# Tuning a nanobody against a DksA/TraR-type zinc finger protein

The target is a DksA/TraR C4-type zinc finger domain-containing protein from Nocardioides, possibly just one domain of it.

Target sequence: MRVSHQLDQQSPDHSTDHFADLLAEAEQTRRNQLAGLPPDTSLVSAAHRASVTRILNSILAAQARLNAGTYGLCDDCKHEIDNRSLRARPWTTLCDPCIRR

Starting nanobody (VHH): QVQLQESGGGLVQAGGSLRLSCAASGTIYRIDEMGWYRQAPGKEREFVATIDYGRTADYADSVKGRFTISRDNAKNTVYLQMNSLKPEDTAVYYCAVFVDYGAFSPSENFYWGQGTQVTVSS

Structure prediction before any mutation:
Amino acid sequence: MRVSHQLDQQSPDHSTDHFADLLAEAEQTRRNQLAGLPPDTSLVSAAHRASVTRILNSILAAQARLNAGTYGLCDDCKHEIDNRSLRARPWTTLCDPCIRR
Amino acid sequence: QVQLQESGGGLVQAGGSLRLSCAASGTIYRIDEMGWYRQAPGKEREFVATIDYGRTADYADSVKGRFTISRDNAKNTVYLQMNSLKPEDTAVYYCAVFVDYGAFSPSENFYWGQGTQVTVSS
Repeated sequence: MRVSHQLDQQSPDHSTDHFADLLAEAEQTRRNQLAGLPPDTSLVSAAHRASVTRILNSILAAQARLNAGTYGLCDDCKHEIDNRSLRARPWTTLCDPCIRR
Repeated sequence: QVQLQESGGGLVQAGGSLRLSCAASGTIYRIDEMGWYRQAPGKEREFVATIDYGRTADYADSVKGRFTISRDNAKNTVYLQMNSLKPEDTAVYYCAVFVDYGAFSPSENFYWGQGTQVTVSS
């Protein structure tokens, strides 16, 4: 479930609204990329389209996690994902230590 | 711009193994997906394997159980371990990457390497 902007604060607690905005922007960017790609007539175009599609699906899944209240948990260690990783790639499912292993 | 350099190809007998490497360099913040594709003589380029930044991999059915893709995110390098090689695996193998800068990304590019020859003899 998305957290709406209800407080006039500069605290880290507004990070959830920030991630919802980042995910929405990332979603729109990927949808624009797909609309601008040429028809799927070669392996090169198909590979590019497939990669963008996989990223879009990851973004949509992250939005679902926000809505369900499970966003920001690392799939490997089950701890909270560091904010630096989430700001850089808000659809990430792994914290920085687990990515680096 | 991103440059890709494959290495590790060569000639090997059927049943043998090879390990391909592909190093990405240039203006890179993060590479979201890295992958391997191949093109046999007279055939179209086909998918072999991909791995995302979180190391979730996907494989073509023809290589499952024999090939393993992995990546080193600190070095921006992708690997393909090829075991139990068959003459049908003979091809030029191409590395490809999809660069994604997340929320800062204006537009993403998909980059291809120049390829490395793998030849599997009977």

The site combines helical stretches of the target, between L22 and S58, with loops and short helices nearer its C-terminus, from D76 to R101. Residues are numbered sequentially along each chain, not by an antibody scheme. All structures and binding effects here are computed, not measured. Each mutant is built on and compared with the best design so far, called the template.

## CDR3 and the target's helices

The first mutation, S105T, adds a methyl group to a CDR3 serine. Its contacts are unknown, because the starting nanobody has no reliable modelled pose. With S105T, the binder is predicted to hold the target about as firmly. The pose remains uncertain, and the template keeps its serine.

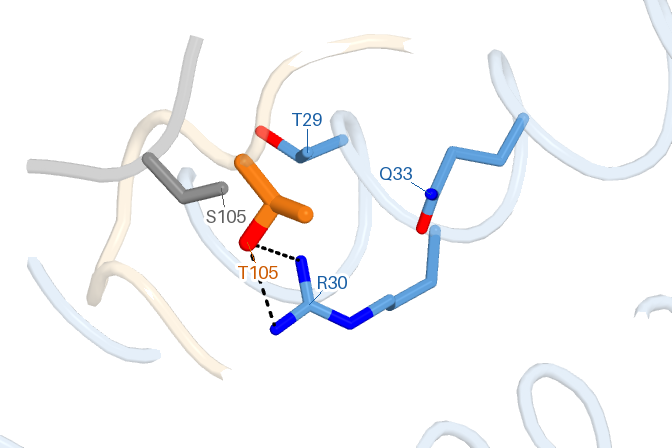
S105T near target T29, R30 and Q33, with the old side chain in gray, the new one in orange and target residues in blue. The close-ups each come from a single predicted structure, whose polar contacts are dashed; only those that persist from model to model count as bonds in the text.

E108D shortens an acidic CDR3 side chain, again with no trustworthy contacts to start from. It yields a binder predicted to grip more firmly, which becomes the template. The model now settles on a pose, but D108 only grazes target H48, too little to explain the gain.

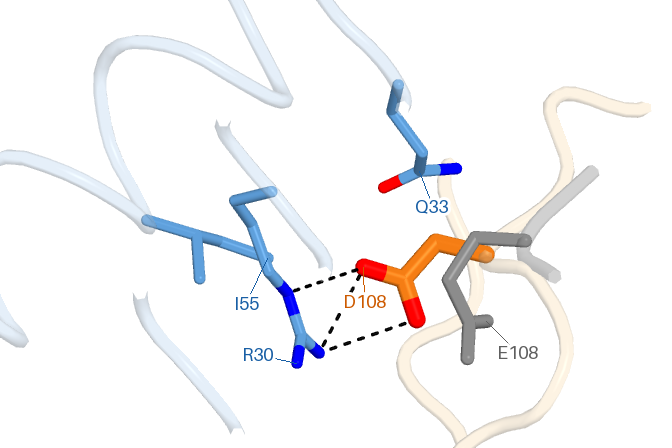
E108D with target R30, Q33 and I55.

F110Y adds a hydroxyl to a CDR3 ring that rests on target A47, H48 and S51. The model suggests that affinity stays about where it was. Tyrosine covers the same residues, so the hydroxyl seems tolerated, although binder F104 loses touch with target L22. The template is unchanged.

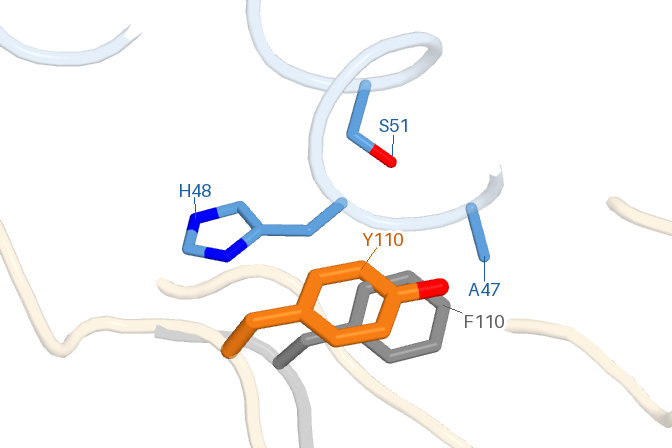
F110Y with target A47, H48 and S51.

F110L puts a branched aliphatic side chain in place of that same ring. With leucine, the binder is expected to hold less firmly, and the mutation is dropped. The pose becomes uncertain again. A flat ring may cover this stretch of helix better than leucine can.

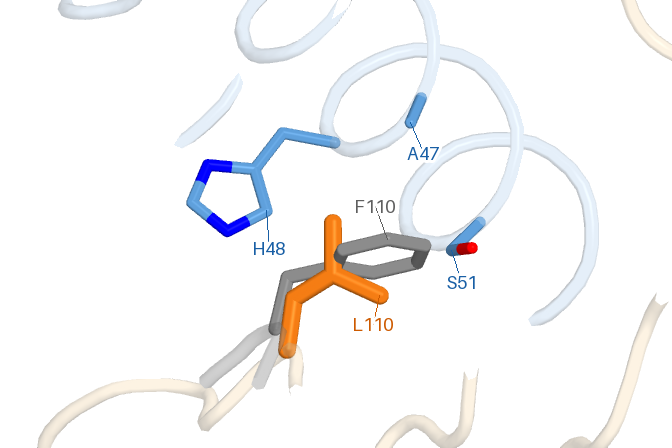
F110L with target A47, H48 and S51.

## CDR3 and the target loop around R89

G102R places a long, positive side chain where glycine brushes target R30, A88 and W91. It yields a binder with much the same predicted grip and is not kept. The arginine merely skims A88. Binder E33 gains packing on target S51 while binder D100 loses its salt bridge to target R89, changes that may offset each other.

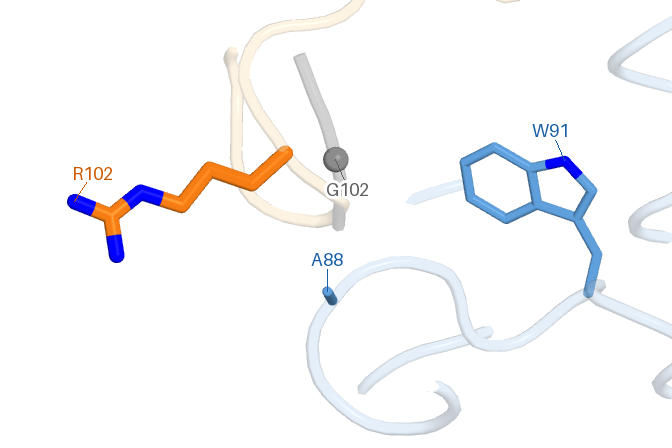
G102R with target A88 and W91.

D100M replaces the aspartate that forms salt bridges with target R30 and R89. The model suggests that affinity rises, making this the new template. M100 packs against target W91. Elsewhere, binder E33 meets target S51, binder Y53 meets target R89, and binder R55 hydrogen-bonds to the backbone of target C98, while a backbone bond between binder A103 and target A88 disappears.

Exposed salt bridges often earn little, because charged groups must give up water to form them. A flexible, nonpolar side chain against tryptophan is plausibly the better deal here.

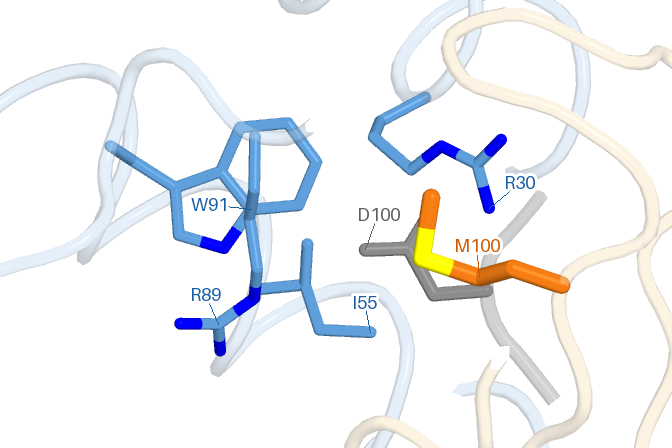
D100M with target R30, I55, R89 and W91.

## Around target R30 and R54

T50Y/D108E changes two loops at once. In CDR2, T50 lightly touches target R54. In CDR3, D108 now packs and forms a salt bridge with target R30, and its backbone hydrogen-bonds to target Q33. With both mutations, the binder is predicted to hold just as firmly, and neither is kept. Y50 packs on R54, while E108 retains only the salt bridge. A gain and a loss could be cancelling, but the pair cannot be separated.

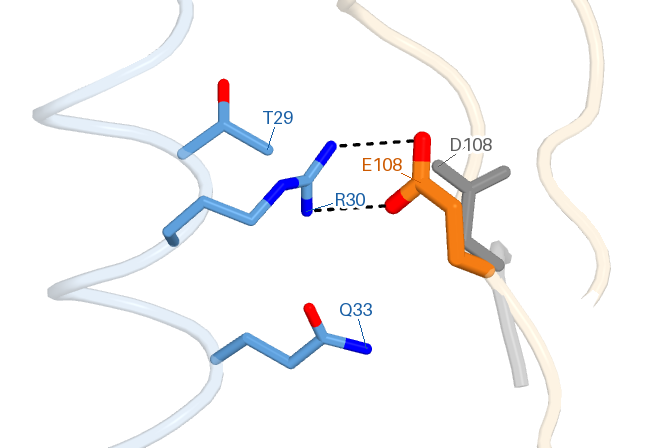
D108E with target T29, R30 and Q33.

E33Y/A103Y introduces two large rings. E33, in CDR1, packs against target S51 and R54, with a hydrogen bond to the first and a salt bridge to the second. A103, in CDR3, sits on target A88. The pair yields a binder predicted to grip far less firmly and is discarded. No dependable pose remains. Losing the glutamate's polar contacts, crowding the alanine's spot, or both could be responsible.

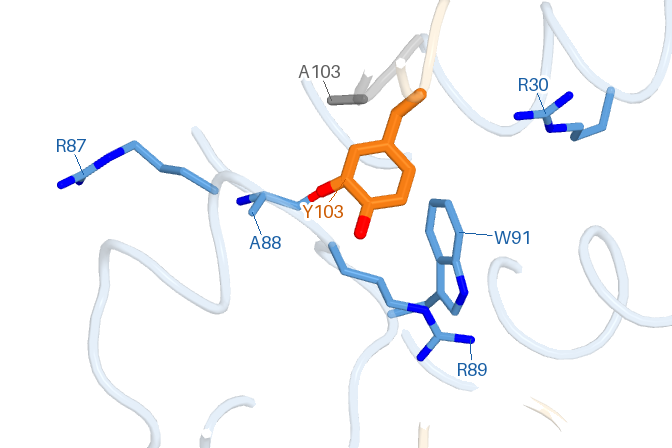
A103Y with target R30, R87, A88, R89 and W91.

F98Y adds a hydroxyl to a CDR3 ring nestled among target R30, Q33, H48, V52 and I55. The model suggests that affinity is essentially unchanged, so F98 stays. Tyrosine hydrogen-bonds to target R30 and Q33 but gives up H48. Binder D52 also gains a salt bridge to target R89, and binder R30 no longer sits close to that like charge. The new polar bonds may simply replace ones made with water.

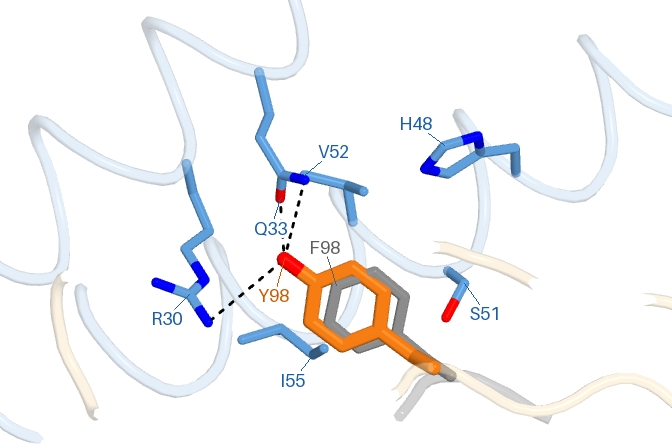
F98Y with target R30, Q33, H48, S51, V52 and I55.

## CDR3 near target H48

N109S shrinks a residue that only just reaches target H48. With it, the binder is predicted to hold far more firmly, and this mutant becomes the template. S109 has no lasting contact with the target. Instead, binder M100 adds packing on target R30 and I55 and a backbone hydrogen bond to target R89. The binder loses Y53's packing on R89 and D108's salt bridge to target R30. The effect looks indirect: perhaps serine lets CDR3 settle with its methionine better seated.

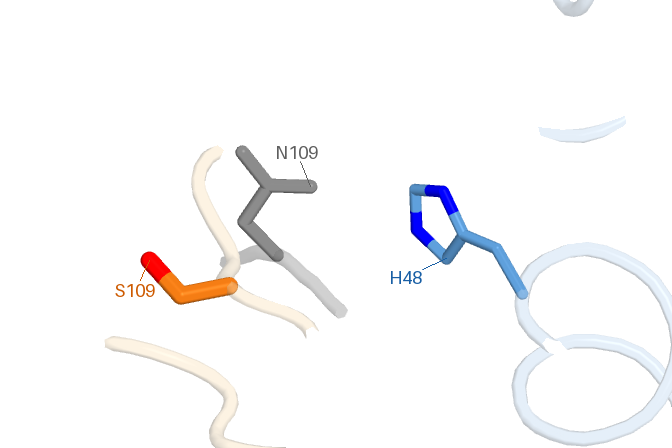
N109S with target H48.

S105T/F110Y combines two mutations already tried singly. In this template, the S105 backbone hydrogen-bonds to target R30, and F110 lies on target A47, H48 and S51. The pair yields a binder expected to grip more firmly and is carried forward. T105 keeps the backbone bond, Y110 packs on A47 and H48 without S51, and binder P106 gains packing on target Q33. Each mutation was neutral on an earlier template, so the benefit may depend on their pairing or on the changes made since.

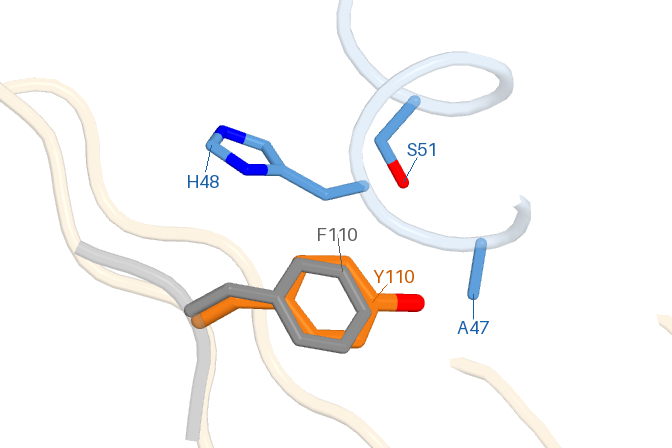
F110Y with target A47, H48 and S51.

## The CDR3 backbone

Y101P puts proline at a position with no persistent target contact. The model suggests that affinity falls sharply, and the template keeps Y101. Proline just brushes target R89, and binder P106 loses its packing on target Q33. Proline restricts the backbone and removes an amide hydrogen, so it may distort the loop. Tyrosine might also support the loop from within.

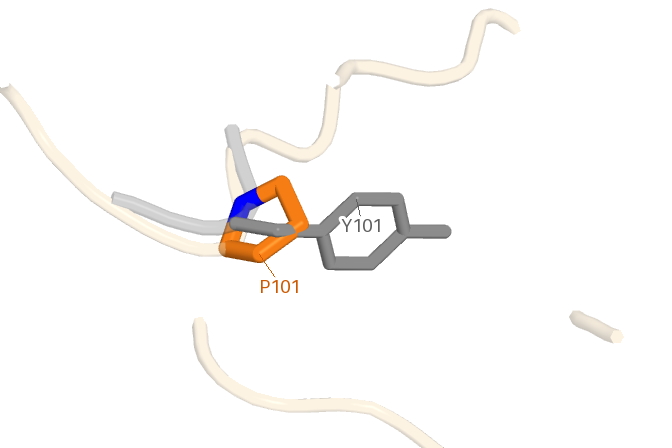
Y101P, with no target residue near enough to be drawn.

## CDR2 and the target's C-terminal end

D52Y enlarges a residue that makes only glancing contact with target S58. With it, the binder is predicted to hold far less firmly, so D52 stays. Y52 packs on target R54, but binder T50 loses that contact. Hydrogen bonds from binder R55 to the target I99 backbone and from the binder P106 backbone to target Q33 also vanish. The ring probably displaces more than it contributes.

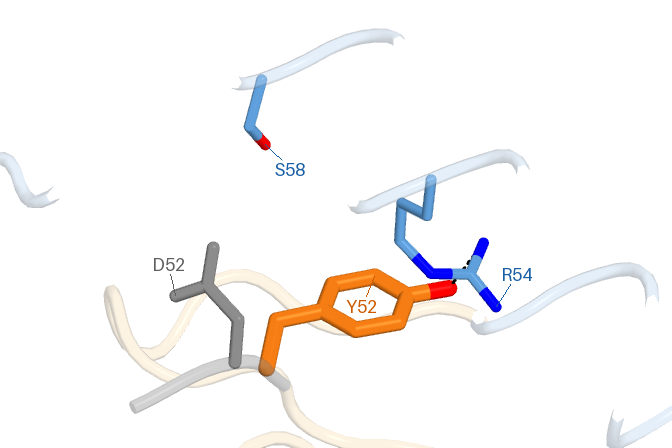
D52Y with target R54 and S58.

Y53I swaps the ring that packs on target I99 for a branched side chain. It yields a binder with about the same predicted grip and is not adopted. Isoleucine packs on I99 too, suggesting that nonpolar contact matters here more than aromaticity.

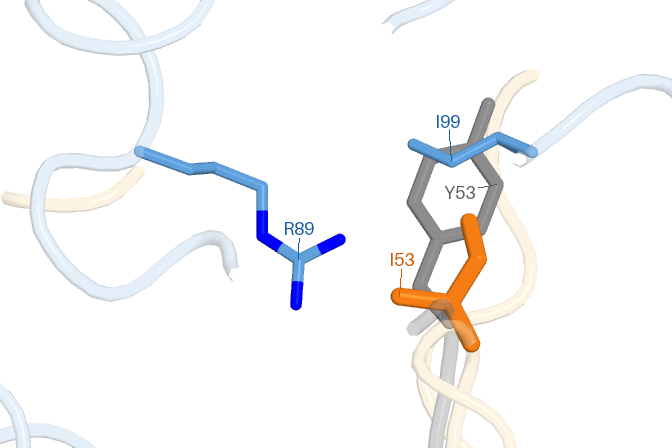
Y53I with target R89 and I99.

R55W replaces an arginine that forms a salt bridge with target D76 and hydrogen-bonds to the backbone of target C98, I99 and R101. The model suggests that affinity drops, and R55 is retained. Tryptophan packs on target L94, I99 and R101, but apparently cannot make up for the polar network. Arginine is well suited to a cluster of carboxylate and carbonyl oxygens.

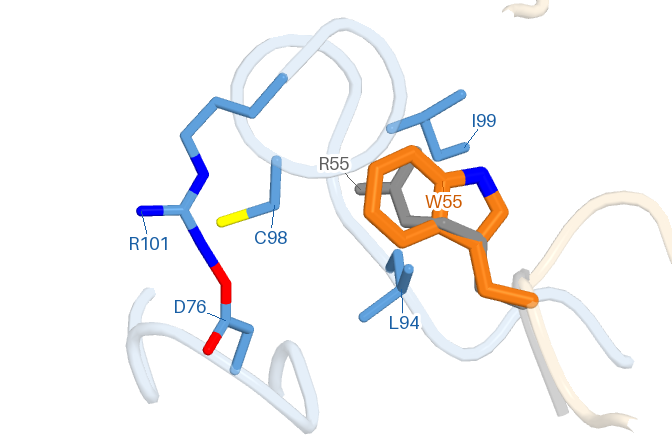
R55W with target D76, L94, C98, I99 and R101.

## The CDR3 tip and its flanks

F104N substitutes a small amide for the ring lying against target L22, E25, A26 and P90. With it, the binder is expected to hold much less firmly, and the mutation is rejected. N104 packs and hydrogen-bonds with target E25, and its backbone bonds to target T29, but the other contacts are gone. Binder R55 gains packing on target I99 yet loses D76, binder N73 loses its bond to the I99 backbone, and M100 leaves target R30. The ring likely anchors the wider pose.

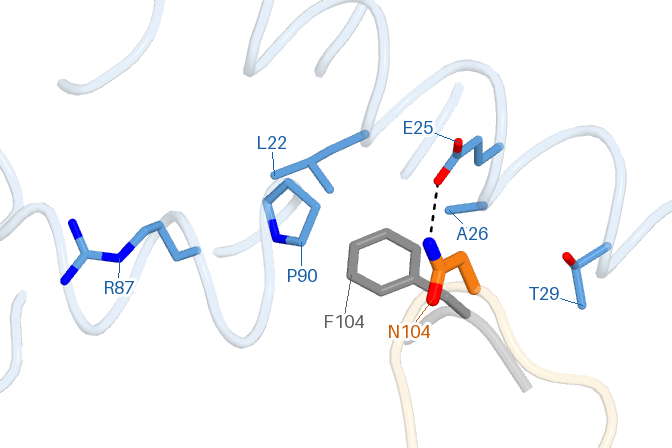
F104N with target L22, E25, A26, T29, R87 and P90.

Y53I/Y101P changes both the tyrosine on target I99 and the CDR3 tyrosine with no steady partner. It yields a binder predicted to grip less firmly, so the template stands. I53 still packs on I99, P101 skims target R89, and binder P106 again loses its packing on target Q33. The single mutants point to proline as the likely cause.

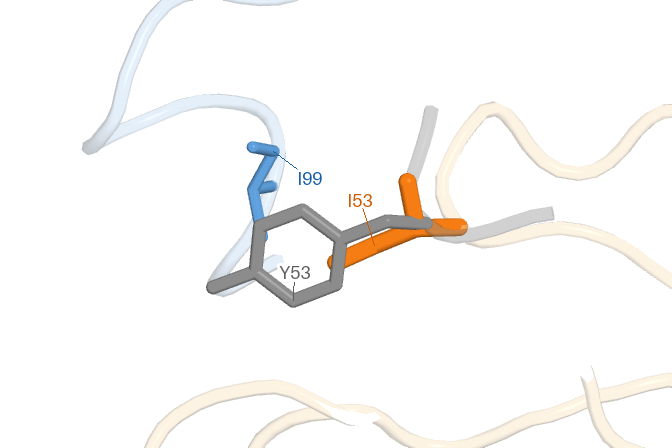
Y53I with target I99.

Y110R trades the ring on target A47 and H48 for a positive side chain. The model suggests that affinity ends up lower, and Y110 stays. Arginine still packs on A47 and hydrogen-bonds to its backbone and to target S51. However, it loses H48 and approaches target R54, which loses its packing with binder E33. Charge repulsion may add to the cost of removing the ring, which leucine also failed to replace.

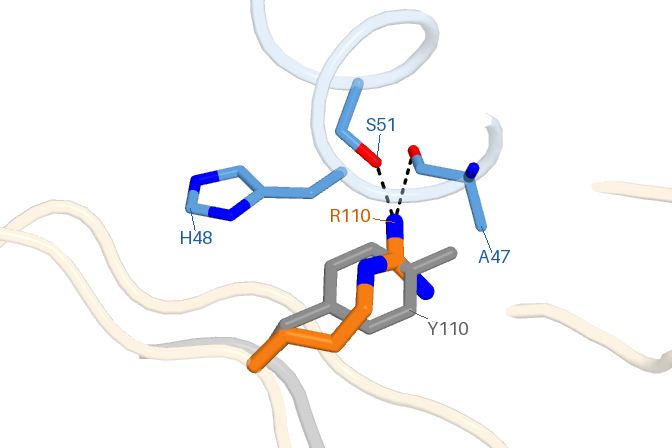
Y110R with target A47, H48 and S51.

## What this target wants

The best design carries D100M/S105T/E108D/N109S/F110Y. It has a confidently modelled interface and is predicted to bind far better than the start.

Final sequence: QVQLQESGGGLVQAGGSLRLSCAASGTIYRIDEMGWYRQAPGKEREFVATIDYGRTADYADSVKGRFTISRDNAKNTVYLQMNSLKPEDTAVYYCAVFVMYGAFTPSDSYYWGQGTQVTVSS

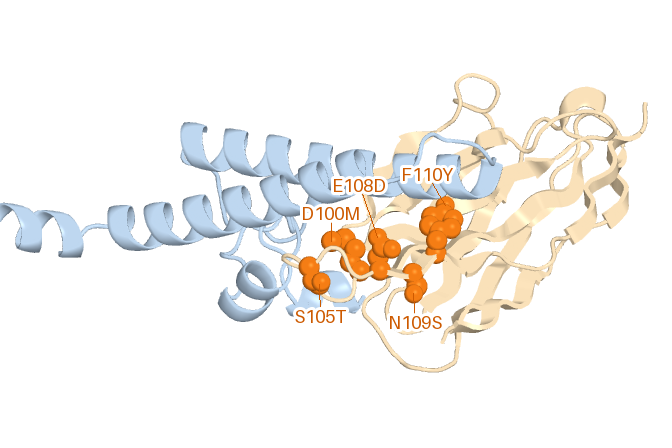
The final complex, with the target in pale blue, the binder in pale orange and side chains that differ from the start as orange spheres.

The predictions favor a largely nonpolar CDR3 face. Binder M100 lies against target R30, I55 and W91, and F104 covers the patch formed by target L22, A26 and P90. Positions 98 and 110 take phenylalanine or tyrosine against the helix bearing target H48. Serine is preferred over asparagine at 109, probably for loop shape, and the best design pairs it with T105 and with D108, which hydrogen-bonds to target Q33 and H48.

Around this face, the predictions favor well-placed charges. Binder R55 engages target D76 and the C-terminal backbone. Binder E33 pairs with target R54, though it was never changed alone. Position 53 accepts tyrosine or isoleucine against target I99.

The models disfavor proline at 101, tyrosine at 52, tyrosines at 33 and 103 together, tryptophan at 55, asparagine at 104, and leucine or arginine at 110. Extra hydrogen bonds alone bring no reliable predicted gain, especially when they cost an aromatic ring its packing.